Side-chain substitutions in a minibinder against a TonB domain protein

The target was a TonB C-terminal domain-containing protein from Flavobacteriales. Its binding site combined an exposed strand, a neighbouring helix and the loops around them.

Target sequence: MKHLLIIFSILFSAAFSAQETPEKPAEPTSVGQLQEYGTLVKKMNLKDAVLSADVKPEYPGGFGAFGRKFAENMETVKLKNNEQLDTKLYFIVEKDGYIRNATATGTNKKHVEAAEAGIKRVFERWKPAQKNGKPVRYLYIVPLFSKKY

The starting 64-residue minibinder: QEKLGFLPYTNLEDGKLEPLESKDHPKYAAIVQKAIDAGASEEEIRKIEDEIFEIMMKEALAAQ

The predicted pose of the binder on its target:
Amino acid sequence: MKHLLIIFSILFSAAFSAQETPEKPAEPTSVGQLQEYGTLVKKMNLKDAVLSADVKPEYPGGFGAFGRKFAENMETVKLKNNEQLDTKLYFIVEKDGYIRNATATGTNKKHVEAAEAGIKRVFERWKPAQKNGKPVRYLYIVPLFSKKY
Amino acid sequence: QEKLGFLPYTNLEDGKLEPLESKDHPKYAAIVQKAIDAGASEEEIRKIEDEIFEIMMKEALAAQ
């Protein structure tokens, strides 16, 4: 009985220590681990989409060029003084390089609608993400915020 | 000629969505400029810029 309790405690401690030492929440590595997964799955097709790939999607001219194109297509949205945004844009670069699944979330409805409309106007074909040498669906999560200039 | 594009933000004063320019992040602009000065190719600079974007996106998501 003593040896069984000692062995159990040692094995439990070693297994616990050897497997993980998270001090803070790890970043999600799969779409299913997203806190917002239950909300997103109702608004867009997330089947087989990944957050990480061996080769990330490439927009013509780089991600900076995408950011500028998106900003050009987004409607102006007046904000309250010192308003803090919680808007997140979600979009999938499909295996053929086009965006066909996108939504946005946030408390400012006009800002969310402008983001959703803006991403639909980004028509350029991306080079798709690859995993194990095969094209994969890649989910981008883009936080949008407000700034005073 | 290299163009730096970062996470877009909505300007509180006029409500326009603006890309965050490299001048708004002197540290990251300096990193890219050092690579340019060292003779980095366009492909290498693009890779550096895309890595900077990921860091900025992670930081912005953590702040929300």

All structures and effects here came from computation, with nothing measured experimentally. Each step altered the best design so far, called the reference.

In step one, modelling suggested that L61→Q loosened binding. Leucine, on the binder's second helix, had rested against target K88, I141 and P143. Glutamine gave no reliable pose, perhaps because this largely nonpolar patch suited an amide poorly.

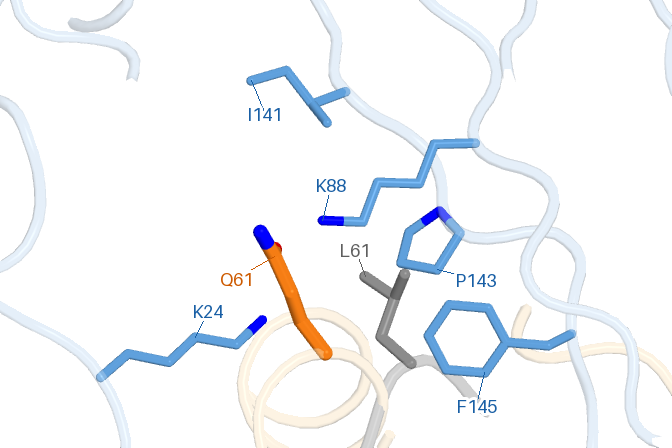
L61→Q, with the old side chain gray, the new one orange, and target residues including K88, I141 and P143 blue. The close-ups each come from a single predicted structure, whose polar contacts are dashed; only those that persist from model to model count as bonds in the text.

In step two, R46→E, on the same helix, was predicted to be neutral. Arginine had met target G61 and G62, while glutamate kept only G61. Positive charge seemed dispensable there, but the reference stayed.

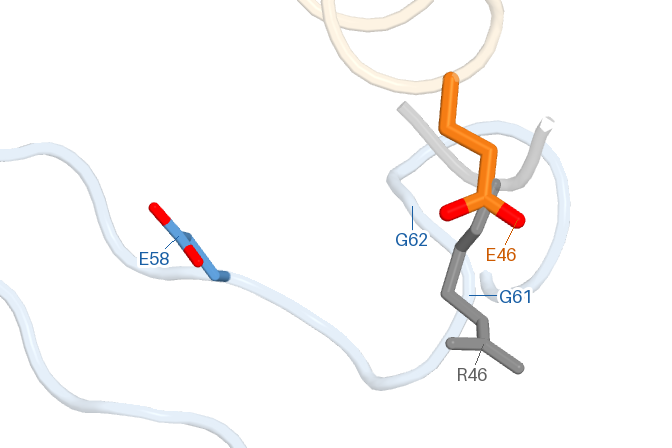
R46→E beside target E58, G61 and G62.

With T10→L, the modelled grip neither tightened nor loosened. Threonine, in the binder's first strand, had touched target L79, hydrogen-bonded to H111 and paired its backbone with F145 and K147. Leucine only grazed the target in a shifted pose, leaving the tie unexplained. It was not kept.

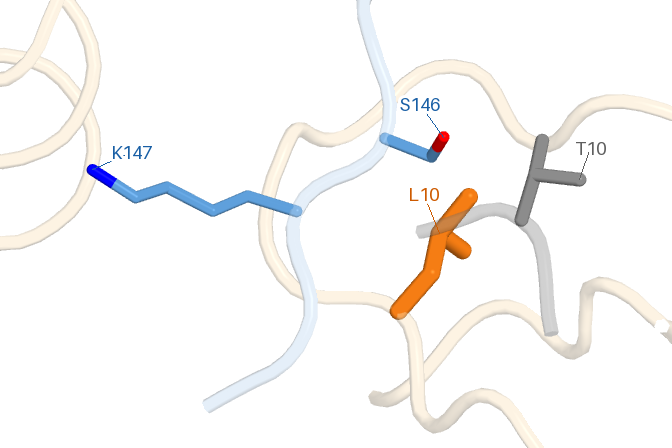
T10→L near target S146 and K147, with the old binder laid onto the new pose.

Together, the P8→L and P19→L substitutions enhanced predicted affinity. In the binder's first strand, P8 had scarcely engaged, whereas L8 met target F70 and L144 and formed a backbone hydrogen bond with F145. In the second strand, previously idle position 19 reached target G67 and R68. Leucine offers a backbone NH that proline lacks, which plausibly helped strand pairing, though neither substitution was tested alone. This became the reference.

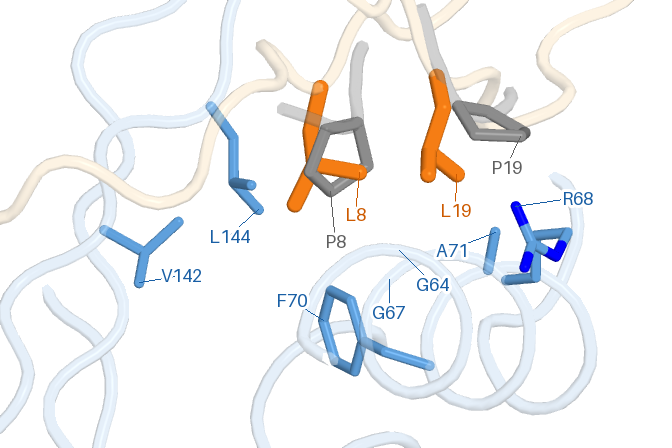
P8→L and P19→L among target G67, R68, F70 and L144.

The binder carrying L12→G matched the reference in computed binding. This loop leucine had touched target L79, N82, E83 and S146 through K148, while glycine merely brushed L79. New contacts from binder L8, T10 and L19 may have compensated. Leucine stayed.

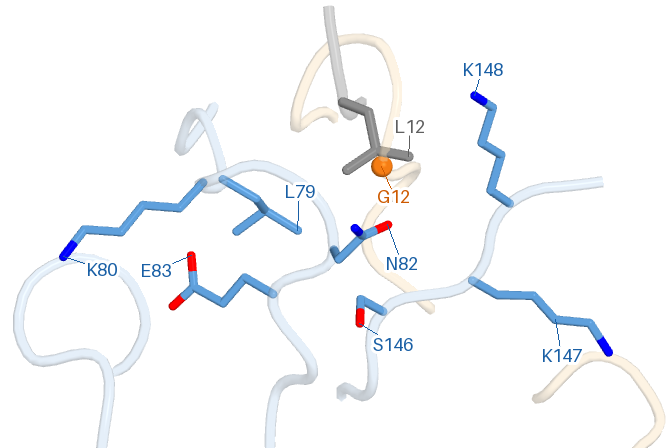
L12→G beside target L79, N82, E83 and K147.

The D14→L variant was predicted to bind worse. Both residues only skimmed target T76 from a binder loop, so local contacts offered no explanation. The pose shifted, and binder E2 lost target K56, Y138 and Y140, but that had also happened in the neutral step before.

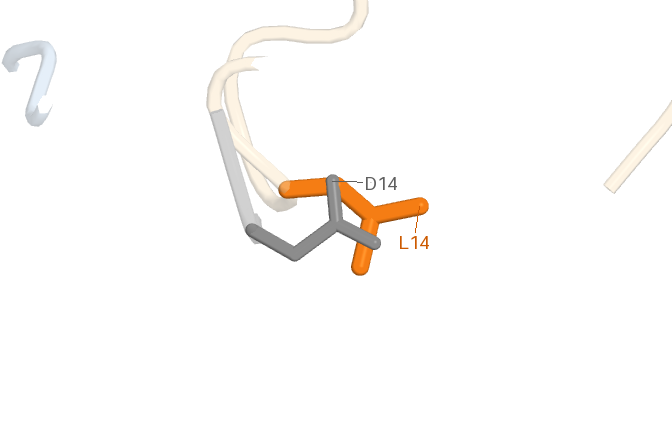
D14→L, with no target residue close enough to draw.

The modelled complex suggested that E21→I with Q64→W loosened binding greatly. Isoleucine removed a binder loop's salt bridge to target R68. At the binder's end, tryptophan spread over target D86 through K88, P143 and F145, but lost glutamine's hydrogen bond to the L85 backbone. Added bulk apparently could not replace the polar bonds, although the blame could not be divided.

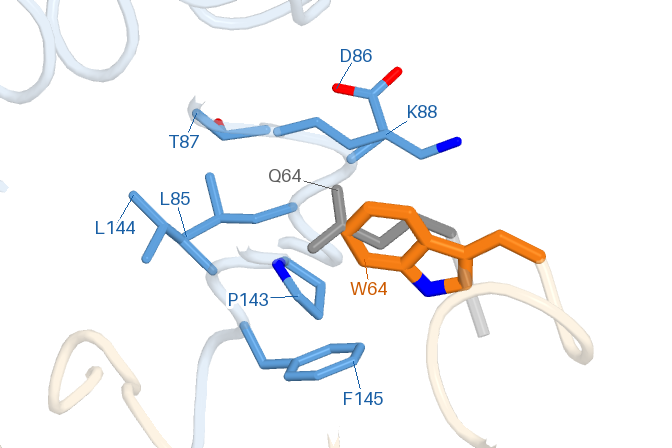
Q64→W near target L85, K88 and F145, with the old binder laid onto the new pose.

In step eight, T10→M was strongly detrimental to predicted binding. No dependable pose emerged. Methionine's longer chain may have fitted poorly where threonine had touched target L79 and bonded to H111.

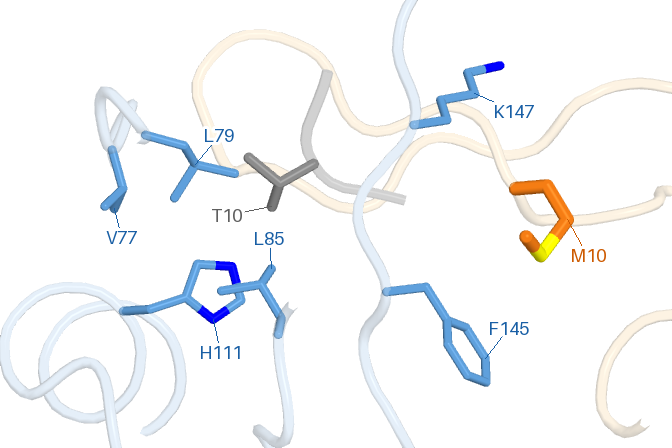
T10→M near target L79, L85 and H111, with the variant laid onto the earlier pose.

With F6→M and E13→K, both in binder loops, the computed grip loosened. Phenylalanine had covered target F63, G64 and G67, and glutamate had lightly brushed K78 and Y149. Neither replacement held a steady contact. A flat ring may have suited that glycine-rich surface, but the charge reversal could also have mattered.

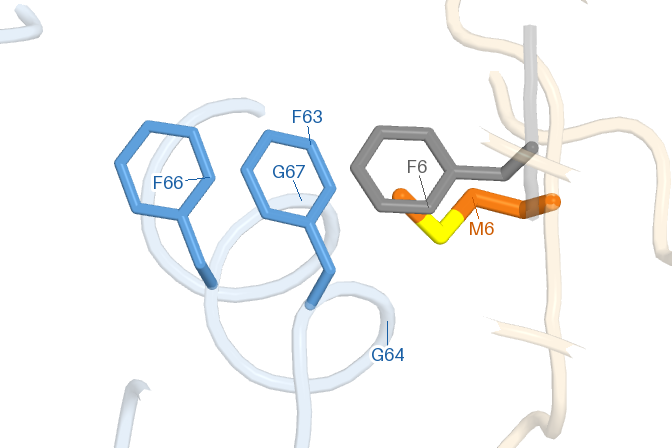
F6→M beside target F63, G64 and G67.

The E13→Q substitution sharply reduced predicted affinity. The variant could not be placed reliably, which glutamate's faint contacts did not explain. Attraction to target K78 was one possibility, consistent with the preceding step.

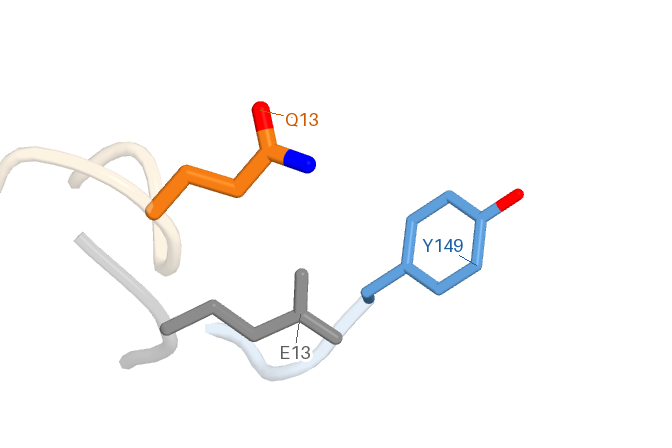
E13→Q near target Y149, with the variant laid onto the earlier pose.

The binder carrying K16→I underperformed the reference in modelled binding. Both side chains only grazed target T76 from the second strand. The pose moved, but the cause of the loss remained unclear.

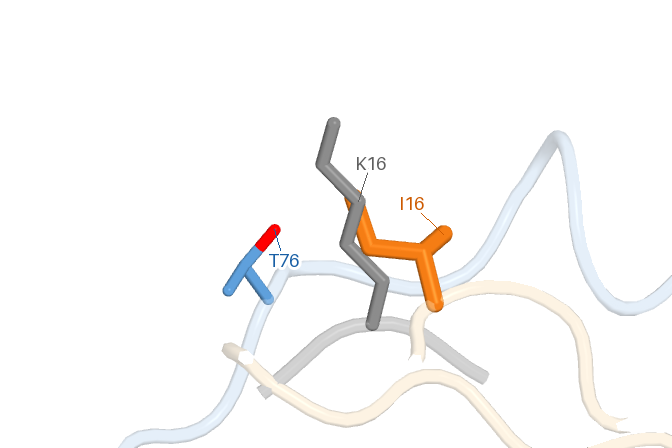
K16→I beside target T76.

The T10→F variant was expected to bind far worse. Like methionine, phenylalanine yielded no trustworthy pose, plausibly because its ring was hard to accommodate in threonine's place beside target L79 and H111.

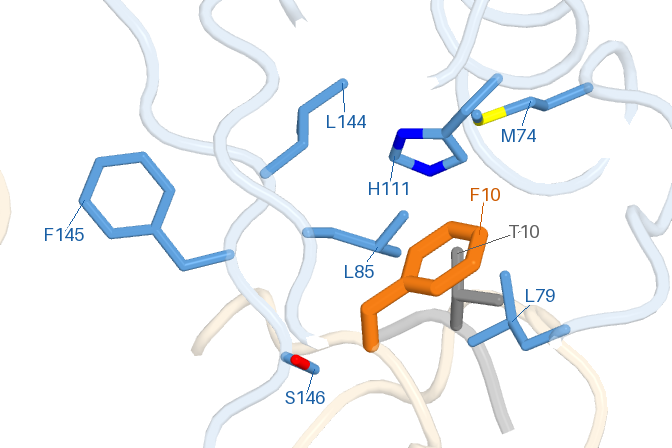
T10→F among target M74, L79, L85 and H111.

In step thirteen, modelling suggested that F6→V with T10→Y loosened binding. Valine kept only target G64 from the ring's former patch. Tyrosine reached target M74, L85 and H111, but lost the backbone pairing with F145 and K147. Either loss could have contributed.

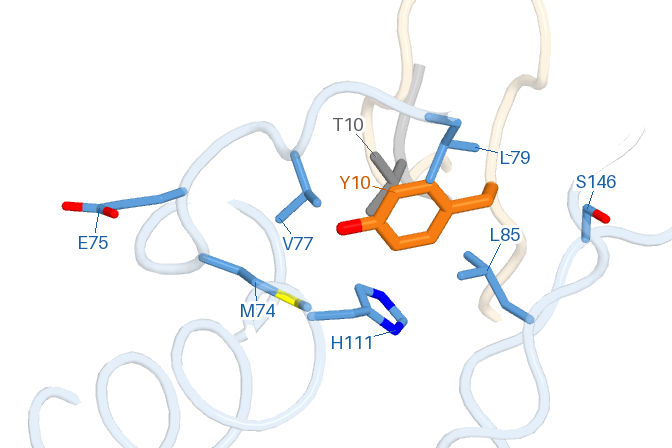
T10→Y among target M74, L85 and H111.

For predicted binding, Y9→G was highly beneficial. This first-strand tyrosine had lain along target F145, S146 and K147, which glycine hardly reached. In the shifted pose, binder F6 gained target F145, L19 gained G64, and R46 gained G61, while the E2 contacts went. Removing the ring may have let the binder settle more favorably. This became the reference.

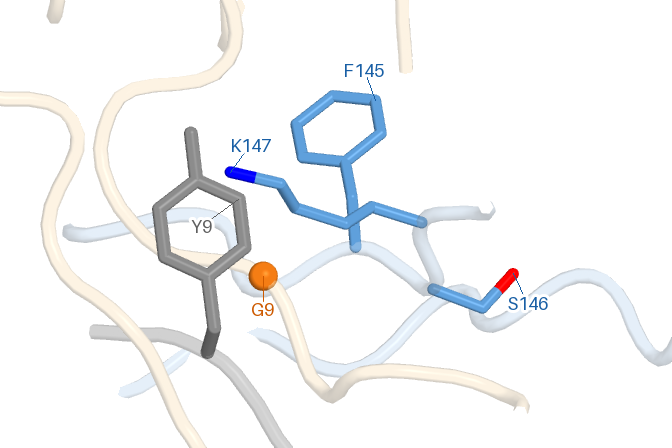
Y9→G beside target F145, S146 and K147.

With T10→Y and A35→Y, the modelled grip loosened markedly. Binder Y10 kept its backbone pairing this time and touched target V77, L79, L85 and H111, but lacked threonine's hydrogen bond to H111. On the binder's first helix, position 35 went from brushing target L4 to bonding with the backbone of target F8. The result fitted a dislike of rings at position 10, without isolating it.

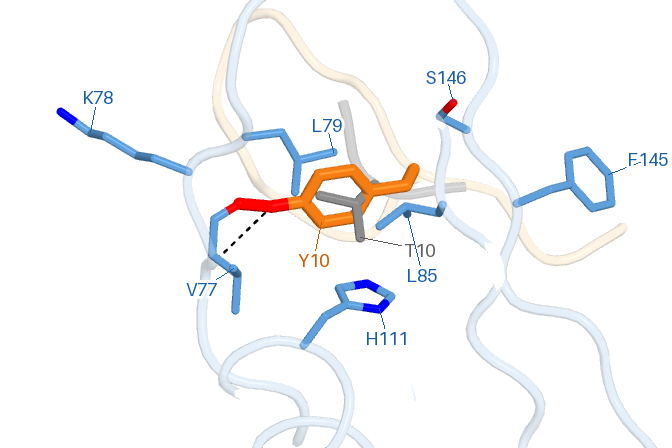
T10→Y among target V77, L79, L85 and H111.

The L17→V and L61→K substitutions greatly reduced computed affinity. On the binder's second strand, the shorter valine kept target A71 and M74 but lost F70. Lysine left target I141 and P143 for F145. Both gave up hydrophobic contacts, a likely cost that echoed step one.

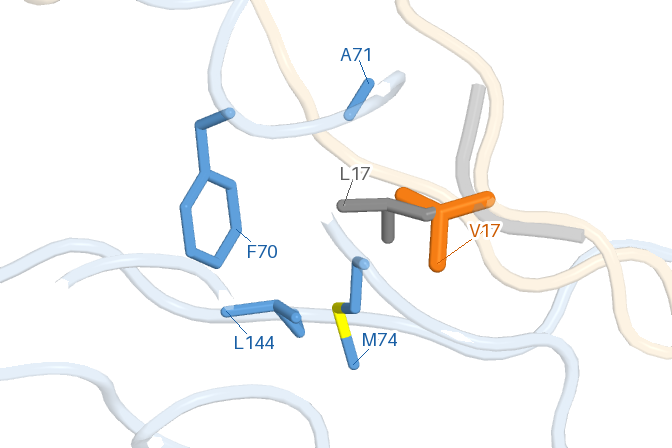
L17→V beside target F70, A71 and M74.

The binder carrying S22→P outperformed the reference in predicted binding. Neither loop residue held a steady target contact, so the interface did not explain the gain, though proline may have stiffened the loop. The substitution was kept.

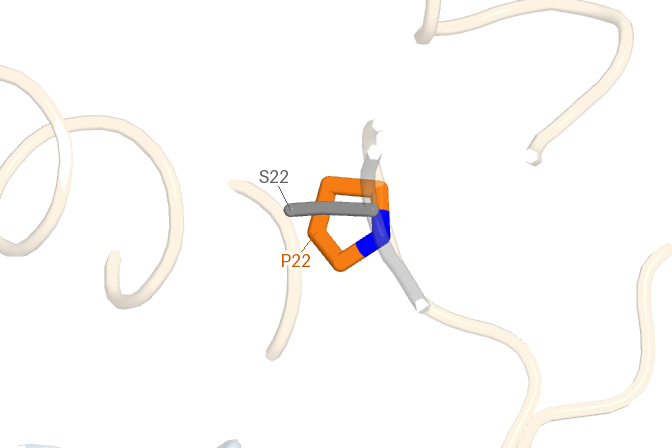
S22→P, with no target residue close enough to draw.

That design, combining P8→L, Y9→G, P19→L and S22→P, was the best overall and was predicted to bind far better than the start.

Its sequence: QEKLGFLLGTNLEDGKLELLEPKDHPKYAAIVQKAIDAGASEEEIRKIEDEIFEIMMKEALAAQ

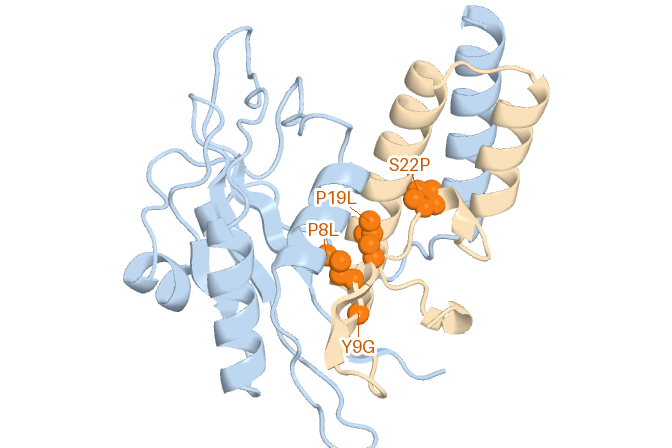
The final complex, with the target pale blue, the binder pale orange and side chains differing from the start as orange spheres.

Overall, the predictions favored a binder strand whose backbone paired with target F145 and K147, with leucine at 8, glycine at 9 and threonine at 10 bonding to target H111. Around it they favored nonpolar side chains: binder L8 and L17 against target F70, L19 against G64 and G67, and L61 against I141 and P143. They also supported proline at binder position 22 and keeping E13, D14 and K16, with less direct support for F6, Q64 and the salt bridge from E21 to target R68.

Binder positions 12 and 46 tolerated the changes tried. The predictions disfavored methionine or aromatic rings at 10, polar side chains at 61, and hydrophobic replacements for the charged residues at the edge of the interface.